# Mutating a minibinder against a DUF1330 protein

The target was a DUF1330 domain-containing protein from an Alphaproteobacteria bacterium. Its binding site was a mostly helical surface that also took in a loop and part of a strand.

Target sequence: METYIIFTREEPIQDEAAMQAYRAINASGPRTEGLEALAVYGEITGLEGETPDGAVVLKFPDRATALKWYYSPKYQEALAHRKRAANYRAFMIEGLSTGTGQAG

Starting minibinder, 91 residues: SKIYEFNLDDSPEAREEFLKFAKEQAKEQGYTLTPFEVEEQASLYIFLRKINQKGIDIKLEIEDDGEGRYIFIDENGNKLSWTEALKEIER

Structure prediction before any mutation:
């Protein structure tokens, strides 16, 4: 089942250098296999409640791949910088079953 | 695994070589870098250059499956984490 990790930055960045360090560590090495970025800090239109300062939507082929990425040593080191940089929320949600299992 | 070292001079040529390497690695893994990813690589190059200017040697190790890990070695031969290396340029 396709799986998504969604990040929302709740307030503006408070440490720009830390945010750039987070980005640099994530950029080190090739793209994680199976990871697809669907939205990366695109324009946000607030509909209800407080509008986050930014949002990212990542797609993975399954839950195991998403968790392997999130708990990878590289991402966990980058995460320390992201936590200094800004107030985020992050959560994982499983997608709908395709029902067909078609090869991509 | 393979080990790579980069020309980290403050020059357009060094920057372009680094970006070319990143694009070639993506091609070997079967994809093309998006403009956003190219921008991230350019930012990474700047951080690596600044770390290297502090006397820290930098190597990239790429596993057979494409997983990459930077190795930072200070003047005394100690390995540094990303966090430790980045603290050196925050001074």

All structures and binding effects described here were computed, and none has been tested by experiment.

The starting binder relied mainly on two helices. Helix 2 laid Leu44 and Phe47 against the target helix around Ala24, while helix 3 brought Trp82, Thr83 and Leu86 to the target's Ile25, His81 and Ala21, respectively. Each mutant was built from, and compared with, the best design so far, called the template.

## 1. Positions 29 and 68

The mutant with leucine in place of Gln29 and asparagine in place of Gly68 showed far poorer predicted binding. Gln29, in helix 1, had grazed the target's Pro30, and Gly68, in strand 3, had skimmed target residues Ser28 to Pro30. The mutant could not be placed reliably on the target, and those light contacts did not explain why.

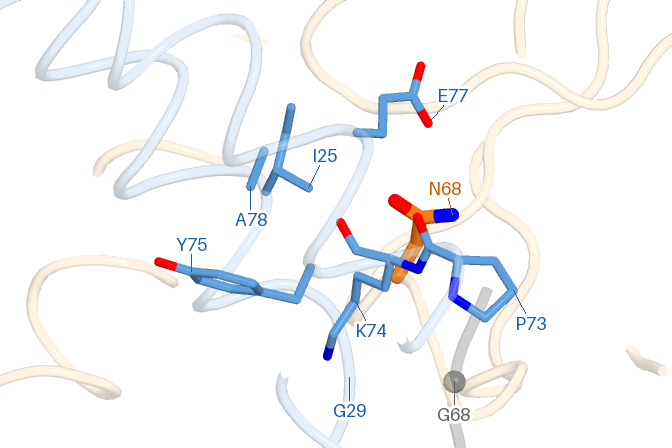
Asparagine (orange) in place of Gly68 (gray), overlaid on the template's pose, with target residues including Ile25, Gly29 and Lys74 in blue. Dashes in these pictures mark polar contacts in a single prediction; the text follows the consensus of the predictions, so the two can differ.

## 2. Position 86

With valine in place of Leu86, the target was predicted to be engaged better than by the template. Leucine had rested against the target's Ala21, whereas the shorter valine only brushed Ala21 and Arg84. Further along helix 3, the binder's Glu90 gained contact with the target's Ala17, though it also approached the like-charged Asp15. The smaller side chain may have let the helix settle differently. This mutant became the template.

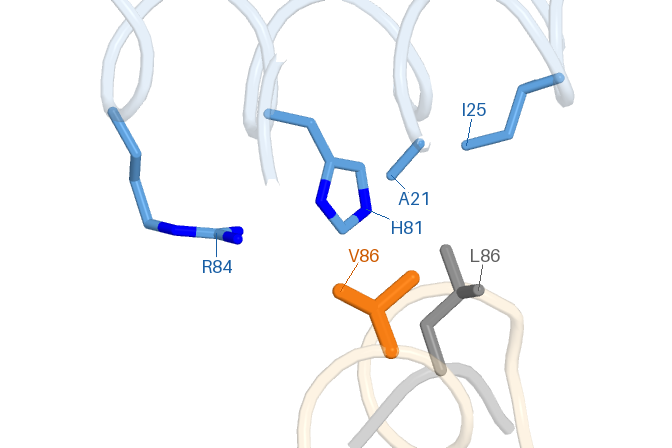
Valine in place of Leu86, with the target's Ala21, Ile25, His81 and Arg84.

## 3. Position 37

By the model's reckoning, arginine in place of Glu37 made a weaker binder than the template. The helix 2 glutamate had formed a salt bridge with the target's Arg31. Arginine found no lasting partner, and a backbone hydrogen bond from the binder's Thr32 to Arg31 also disappeared. Setting one positive charge opposite another was the likely cost.

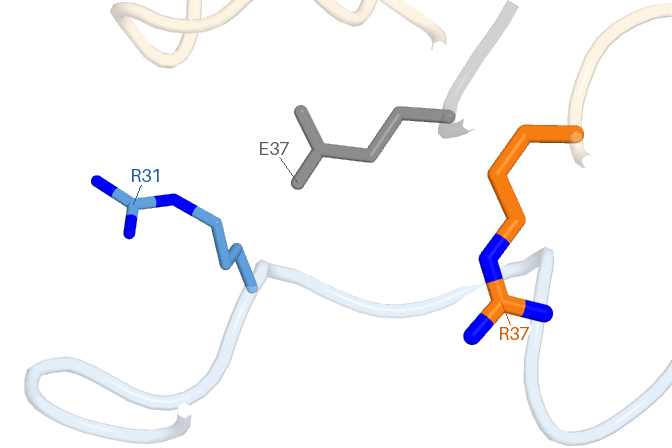
Arginine in place of Glu37, with the target's Arg31.

## 4. Positions 84 and 86

The mutant carrying lysine in place of Glu84 and phenylalanine in place of Val86 showed poorer computed binding. Neither side chain at position 84 held a contact with the target. Phenylalanine restored packing against the target's Ala21, much as leucine had provided. The result fitted a preference for a small residue at 86, although the charge reversal at 84 could also have contributed.

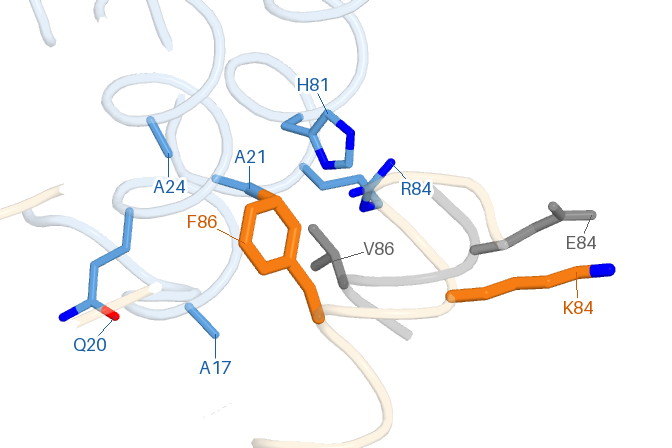
Lysine in place of Glu84 and phenylalanine in place of Val86, with target residues including Ala21, His81 and Arg84.

## 5. Positions 40 and 66

With arginine in place of Glu40 and asparagine in place of Gly66, modeled engagement of the target was far worse. The original residues had only light contact with the target's Ala27 and Pro30, respectively. No dependable bound structure emerged, so the loss could not be traced to either mutation.

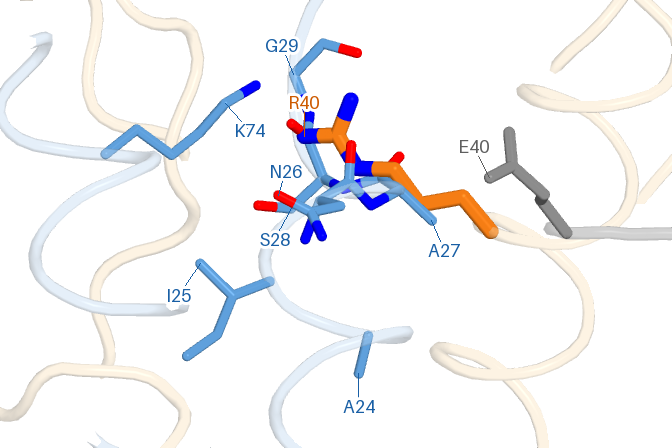
Arginine in place of Glu40, overlaid on the template's pose, with target residues including Ala24, Ala27 and Ser28.

## 6. Positions 37 and 90

The model rated the mutant with aspartate in place of Glu37 and threonine in place of Glu90 about as good a binder as the template. Aspartate kept the salt bridge to the target's Arg31. Threonine removed the like charge near the target's Asp15 but loosened contact with Ala17. Helix 2 gained packing against the target's Arg23 and Ser28, while the binder's Thr32 lost its backbone hydrogen bond. Gains and losses may have canceled, and the template stayed.

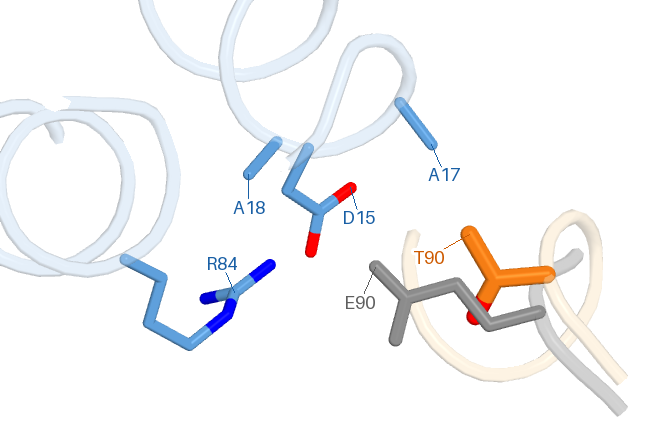
Threonine in place of Glu90, with the target's Asp15, Ala17, Ala18 and Arg84.

## 7. Positions 31 and 40

The mutant with aspartate in place of Tyr31 and leucine in place of Glu40 showed much poorer predicted binding. From a binder loop, the tyrosine had lain against the target's Arg31 and hydrogen-bonded to its backbone. Aspartate hardly reached that arginine, despite its complementary charge. Position 40 grazed the target's Ala27 either way, making the lost tyrosine the likelier cause, though it was not tested alone.

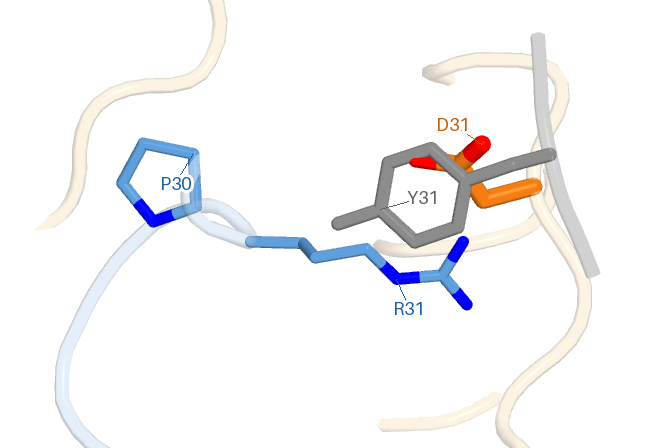
Aspartate in place of the binder's Tyr31, with the target's Pro30 and Arg31.

## 8. Positions 47 and 82

With glutamine in place of Phe47 and phenylalanine in place of Trp82, the target was engaged better in the model. Glutamine gave up the target's Ala21, stayed against Gln20 and Ala24, and added a hydrogen bond to Gln20. Phe82 kept the target's Ala24 and Ile25 and traded packing against Glu77 for Ser28.

Elsewhere, the binder's Phe36, Leu44 and Thr83 gained contacts with the target's Ala37, Ser28 and Glu77, respectively, while its Thr32 lost the backbone bond to Arg31. The two smaller side chains may have allowed a closer overall fit. Both were carried forward.

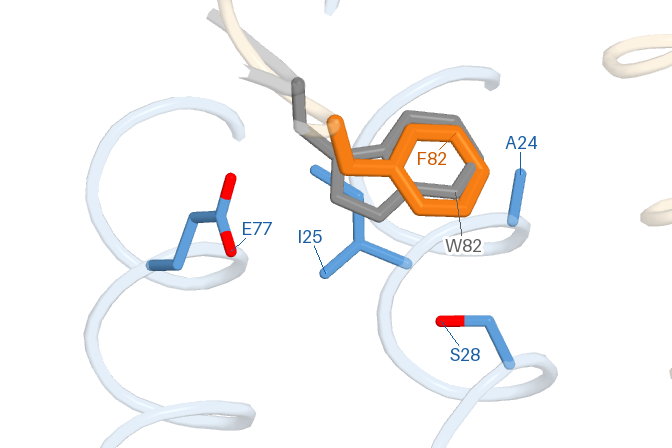
Phenylalanine in place of Trp82, with the target's Ala24, Ile25, Ser28 and Glu77.

## 9. Positions 46 and 83

By the model's estimate, leucine in place of Ile46 and serine in place of Thr83 made a stronger binder than the template. Position 46 had no lasting target contact before or after. Serine, which retains threonine's hydroxyl, preserved the hydrogen bonds to the target's Glu77 and His81 but no longer packed against His81. The contacts did not explain the gain. Both mutations joined the template.

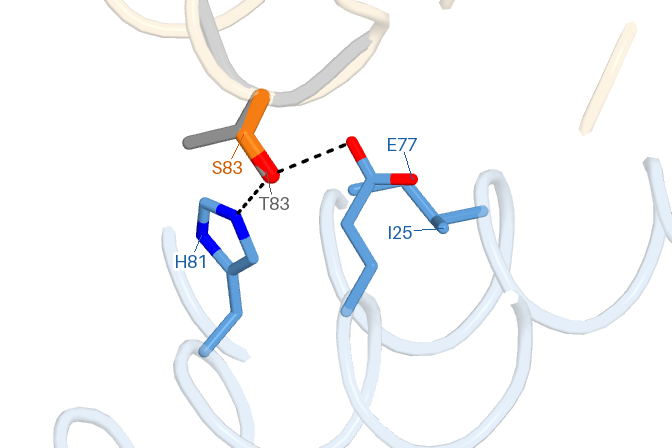
Serine in place of Thr83, with the target's Ile25, Glu77 and His81.

## 10. Positions 37 and 39

The mutant with arginine in place of Glu37 and glutamine in place of Glu39 showed far poorer computed binding. Glu37 had paired with the target's Arg31, and Glu39 had brushed its Arg23. The mutant had no convincing docked arrangement. Making helix 2 more positive beside these arginines probably hurt, in line with mutant 3.

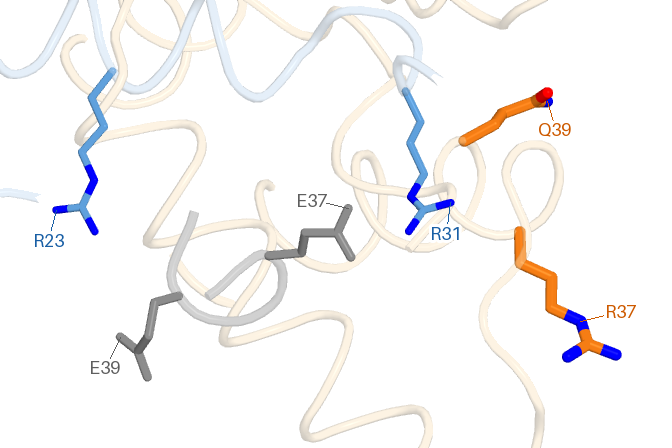
Arginine in place of Glu37 and glutamine in place of Glu39, overlaid on the template's pose, with the target's Arg23 and Arg31.

## 11. Positions 44 and 90

With tryptophan in place of both Leu44 and Glu90, predicted engagement fell far below the template's. Leu44 had fitted against the target's Ala24, Ala27 and Ser28, and in this template Glu90 formed a salt bridge with the target's Arg84. The model could not settle on a complex. Crowding at 44, the missing charge at 90, or both could have been responsible.

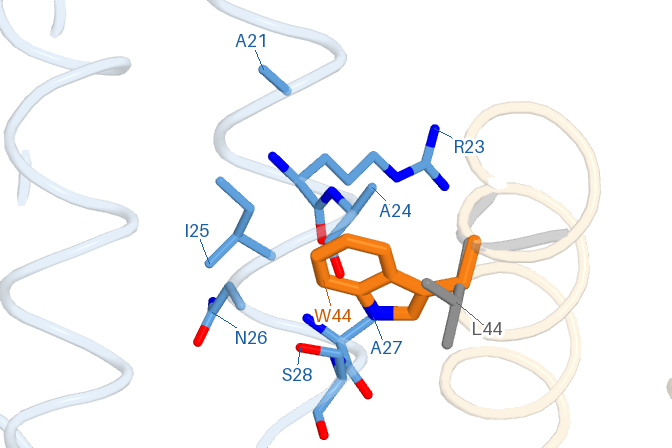
Tryptophan in place of Leu44, overlaid on the template's pose, with target residues including Ala24, Ala27 and Ser28.

## 12. Positions 82 and 90

The model judged the mutant with glutamate in place of Phe82 and tyrosine in place of Glu90 a far weaker binder. Phe82 had covered the target's Ala24, Ile25 and Ser28, a largely nonpolar patch where burying a charge would be costly. Tyrosine, meanwhile, could not supply the salt bridge to the target's Arg84. Without a trustworthy bound structure, both explanations remained inferences.

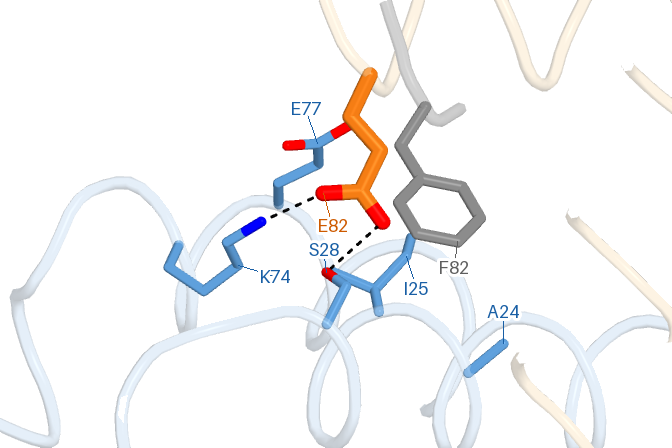
Glutamate in place of Phe82, with target residues including Ala24, Ile25 and Glu77.

## 13. Position 36

The mutant with glutamine in place of Phe36 showed much poorer predicted binding. The ring had spanned Ala37 and Val40 in the target's strand, whereas glutamine held only Val40. The binder's Glu40 and Ser43 also lost their contacts with the target's Arg23, including Glu40's salt bridge. This suggested that the ring helped position helix 2.

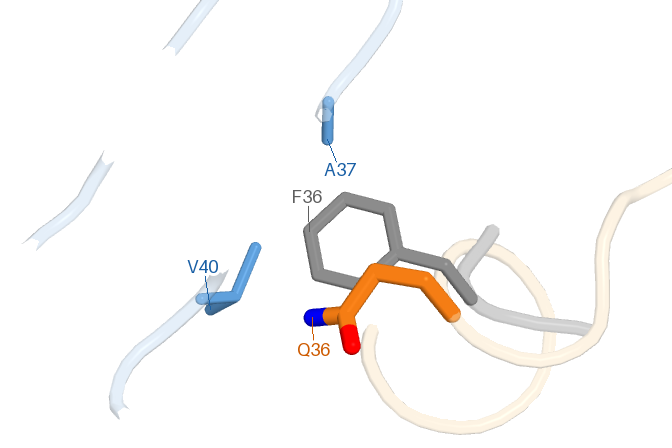
Glutamine in place of Phe36, with the target's Ala37 and Val40.

## 14. Position 37

With aspartate in place of Glu37, the target was expected to be engaged worse than by the template. The charge was unchanged, but the salt bridge to the target's Arg31 was lost. Aspartate had made that bridge in mutant 6, on an earlier template and alongside another mutation. Being one carbon shorter, it apparently reached Arg31 only in some settings.

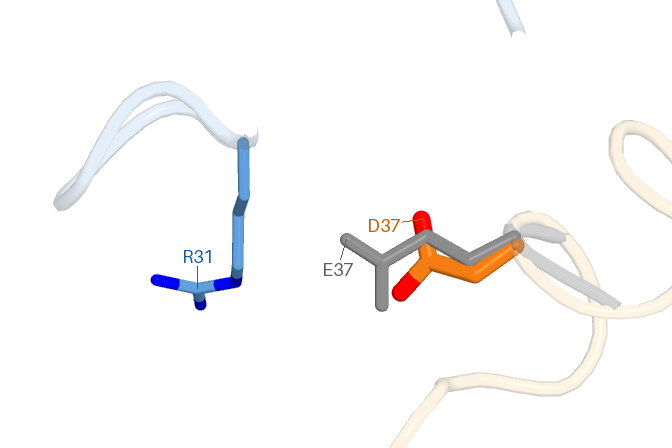
Aspartate in place of Glu37, with the target's Arg31.

## 15. Positions 41 and 43

By the model's reckoning, phenylalanine in place of Gln41 and aspartate in place of Ser43 made a far weaker binder. Gln41 had hydrogen-bonded to the backbone of the target's Ala27, which a phenylalanine side chain cannot do. Ser43 had leaned on the target's Arg23. The mutant's placement was too uncertain to show whether aspartate paired with that arginine or which mutation did the damage.

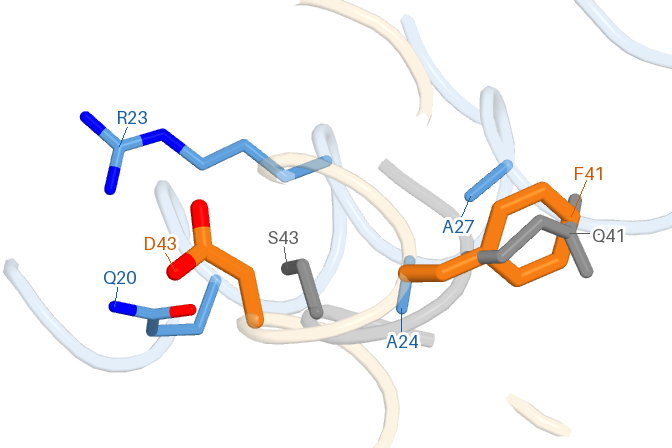
Phenylalanine in place of Gln41 and aspartate in place of Ser43, with the target's Gln20, Arg23, Ala24 and Ala27.

## 16. Position 41

The mutant with tyrosine in place of Gln41 showed far poorer modeled binding. The hydrogen bond to the backbone of the target's Ala27 gave way to glancing contact with Ala27 and Gly29, and the binder's Glu40 stopped packing against the target's Arg23. A bulky ring, even one bearing a hydroxyl, seemed unable to stand in for the amide.

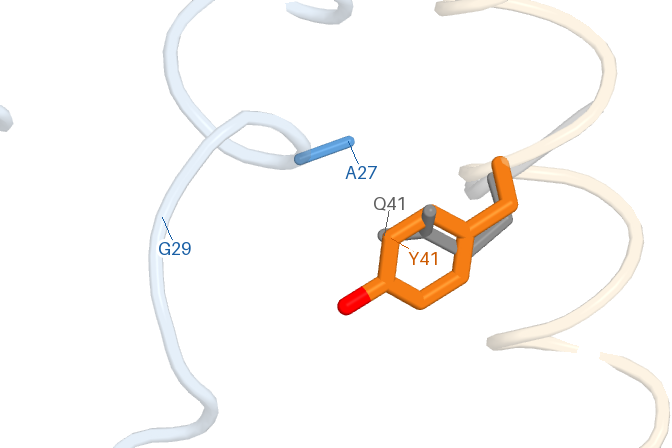
Tyrosine in place of Gln41, with the target's Ala27 and Gly29.

## 17. Position 36

With leucine in place of Phe36, computed engagement was worse than with the template. Like glutamine, leucine kept the target's Val40 but lost Ala37, and the binder's Glu40 and Ser43 again let go of the target's Arg23. The penalty was smaller than with glutamine, suggesting that a nonpolar side chain recovered part of what the ring provided.

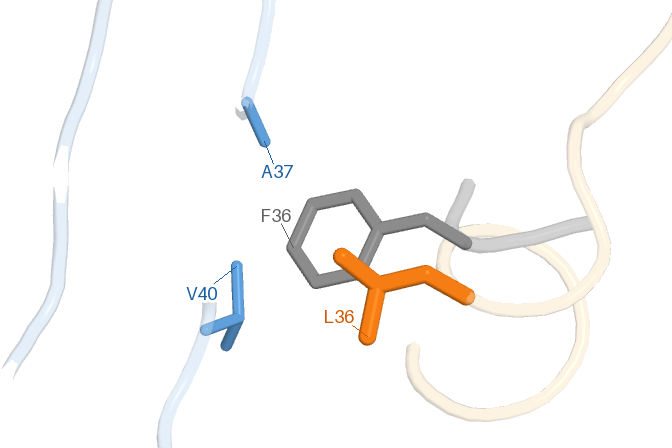
Leucine in place of Phe36, with the target's Ala37 and Val40.

## 18. Positions 40 and 47

In the model, aspartate in place of Glu40 and phenylalanine in place of Gln47 made a much weaker binder. Aspartate retained the salt bridge to the target's Arg23 but not the packing. Phenylalanine regained the target's Ala21, yet the binder's Leu44 lost the target's Ala27, and both Leu44 and Phe82 lost its Ser28. The ring may have propped the surfaces apart, although the shorter acid could have shared the blame.

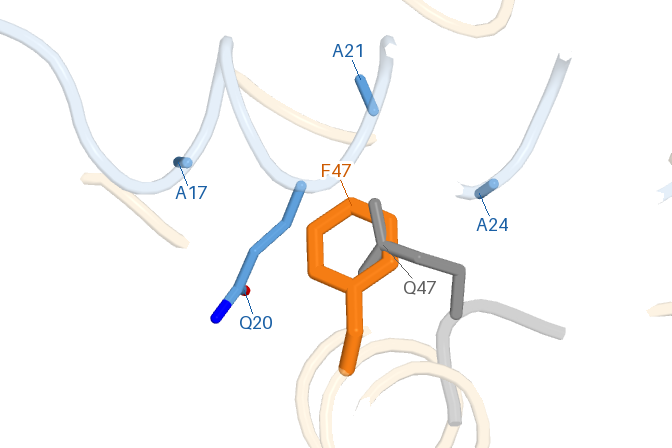
Phenylalanine in place of Gln47, with the target's Ala17, Gln20, Ala21 and Ala24.

## The final design and what the target wanted

The best design was mutant 9, with a confidently modeled interface and far better predicted binding than the start. It carried leucine in place of Ile46, glutamine in place of Phe47, phenylalanine in place of Trp82, serine in place of Thr83 and valine in place of Leu86.

Final sequence: SKIYEFNLDDSPEAREEFLKFAKEQAKEQGYTLTPFEVEEQASLYLQLRKINQKGIDIKLEIEDDGEGRYIFIDENGNKLSFSEAVKEIER

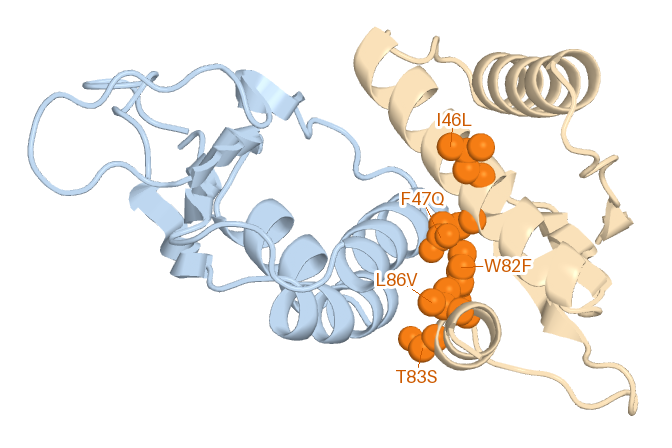
The final complex, with the target in pale blue, the binder in pale orange and side chains that differ from the start as orange spheres.

The predictions favored moderately sized nonpolar side chains against the target's alanine-rich helix: the binder's Leu44 and Phe82 over Ala24 and Ser28, and a small valine at 86 beside Ala21. They also favored an aromatic ring at binder position 36 for the target's Ala37 and Val40, and glutamine at 41 to bond with the backbone of its Ala27. The binder's Gln47 and Ser83 offered polar partners to the target's Gln20, Glu77 and His81, though each arrived with a second mutation.

Around that core, the preferred design met the target's Arg31, Arg23 and Arg84 with glutamates at 37, 40 and 90, respectively, and kept its own Tyr31 against Arg31. Of these, only Glu37 was tested alone. The predictions argued against a positive charge or shorter acid at 37, losing the ring at 36, and adding one at 41. Less directly, paired mutations warned against extra bulk facing the target's alanines and against a charge at binder position 82.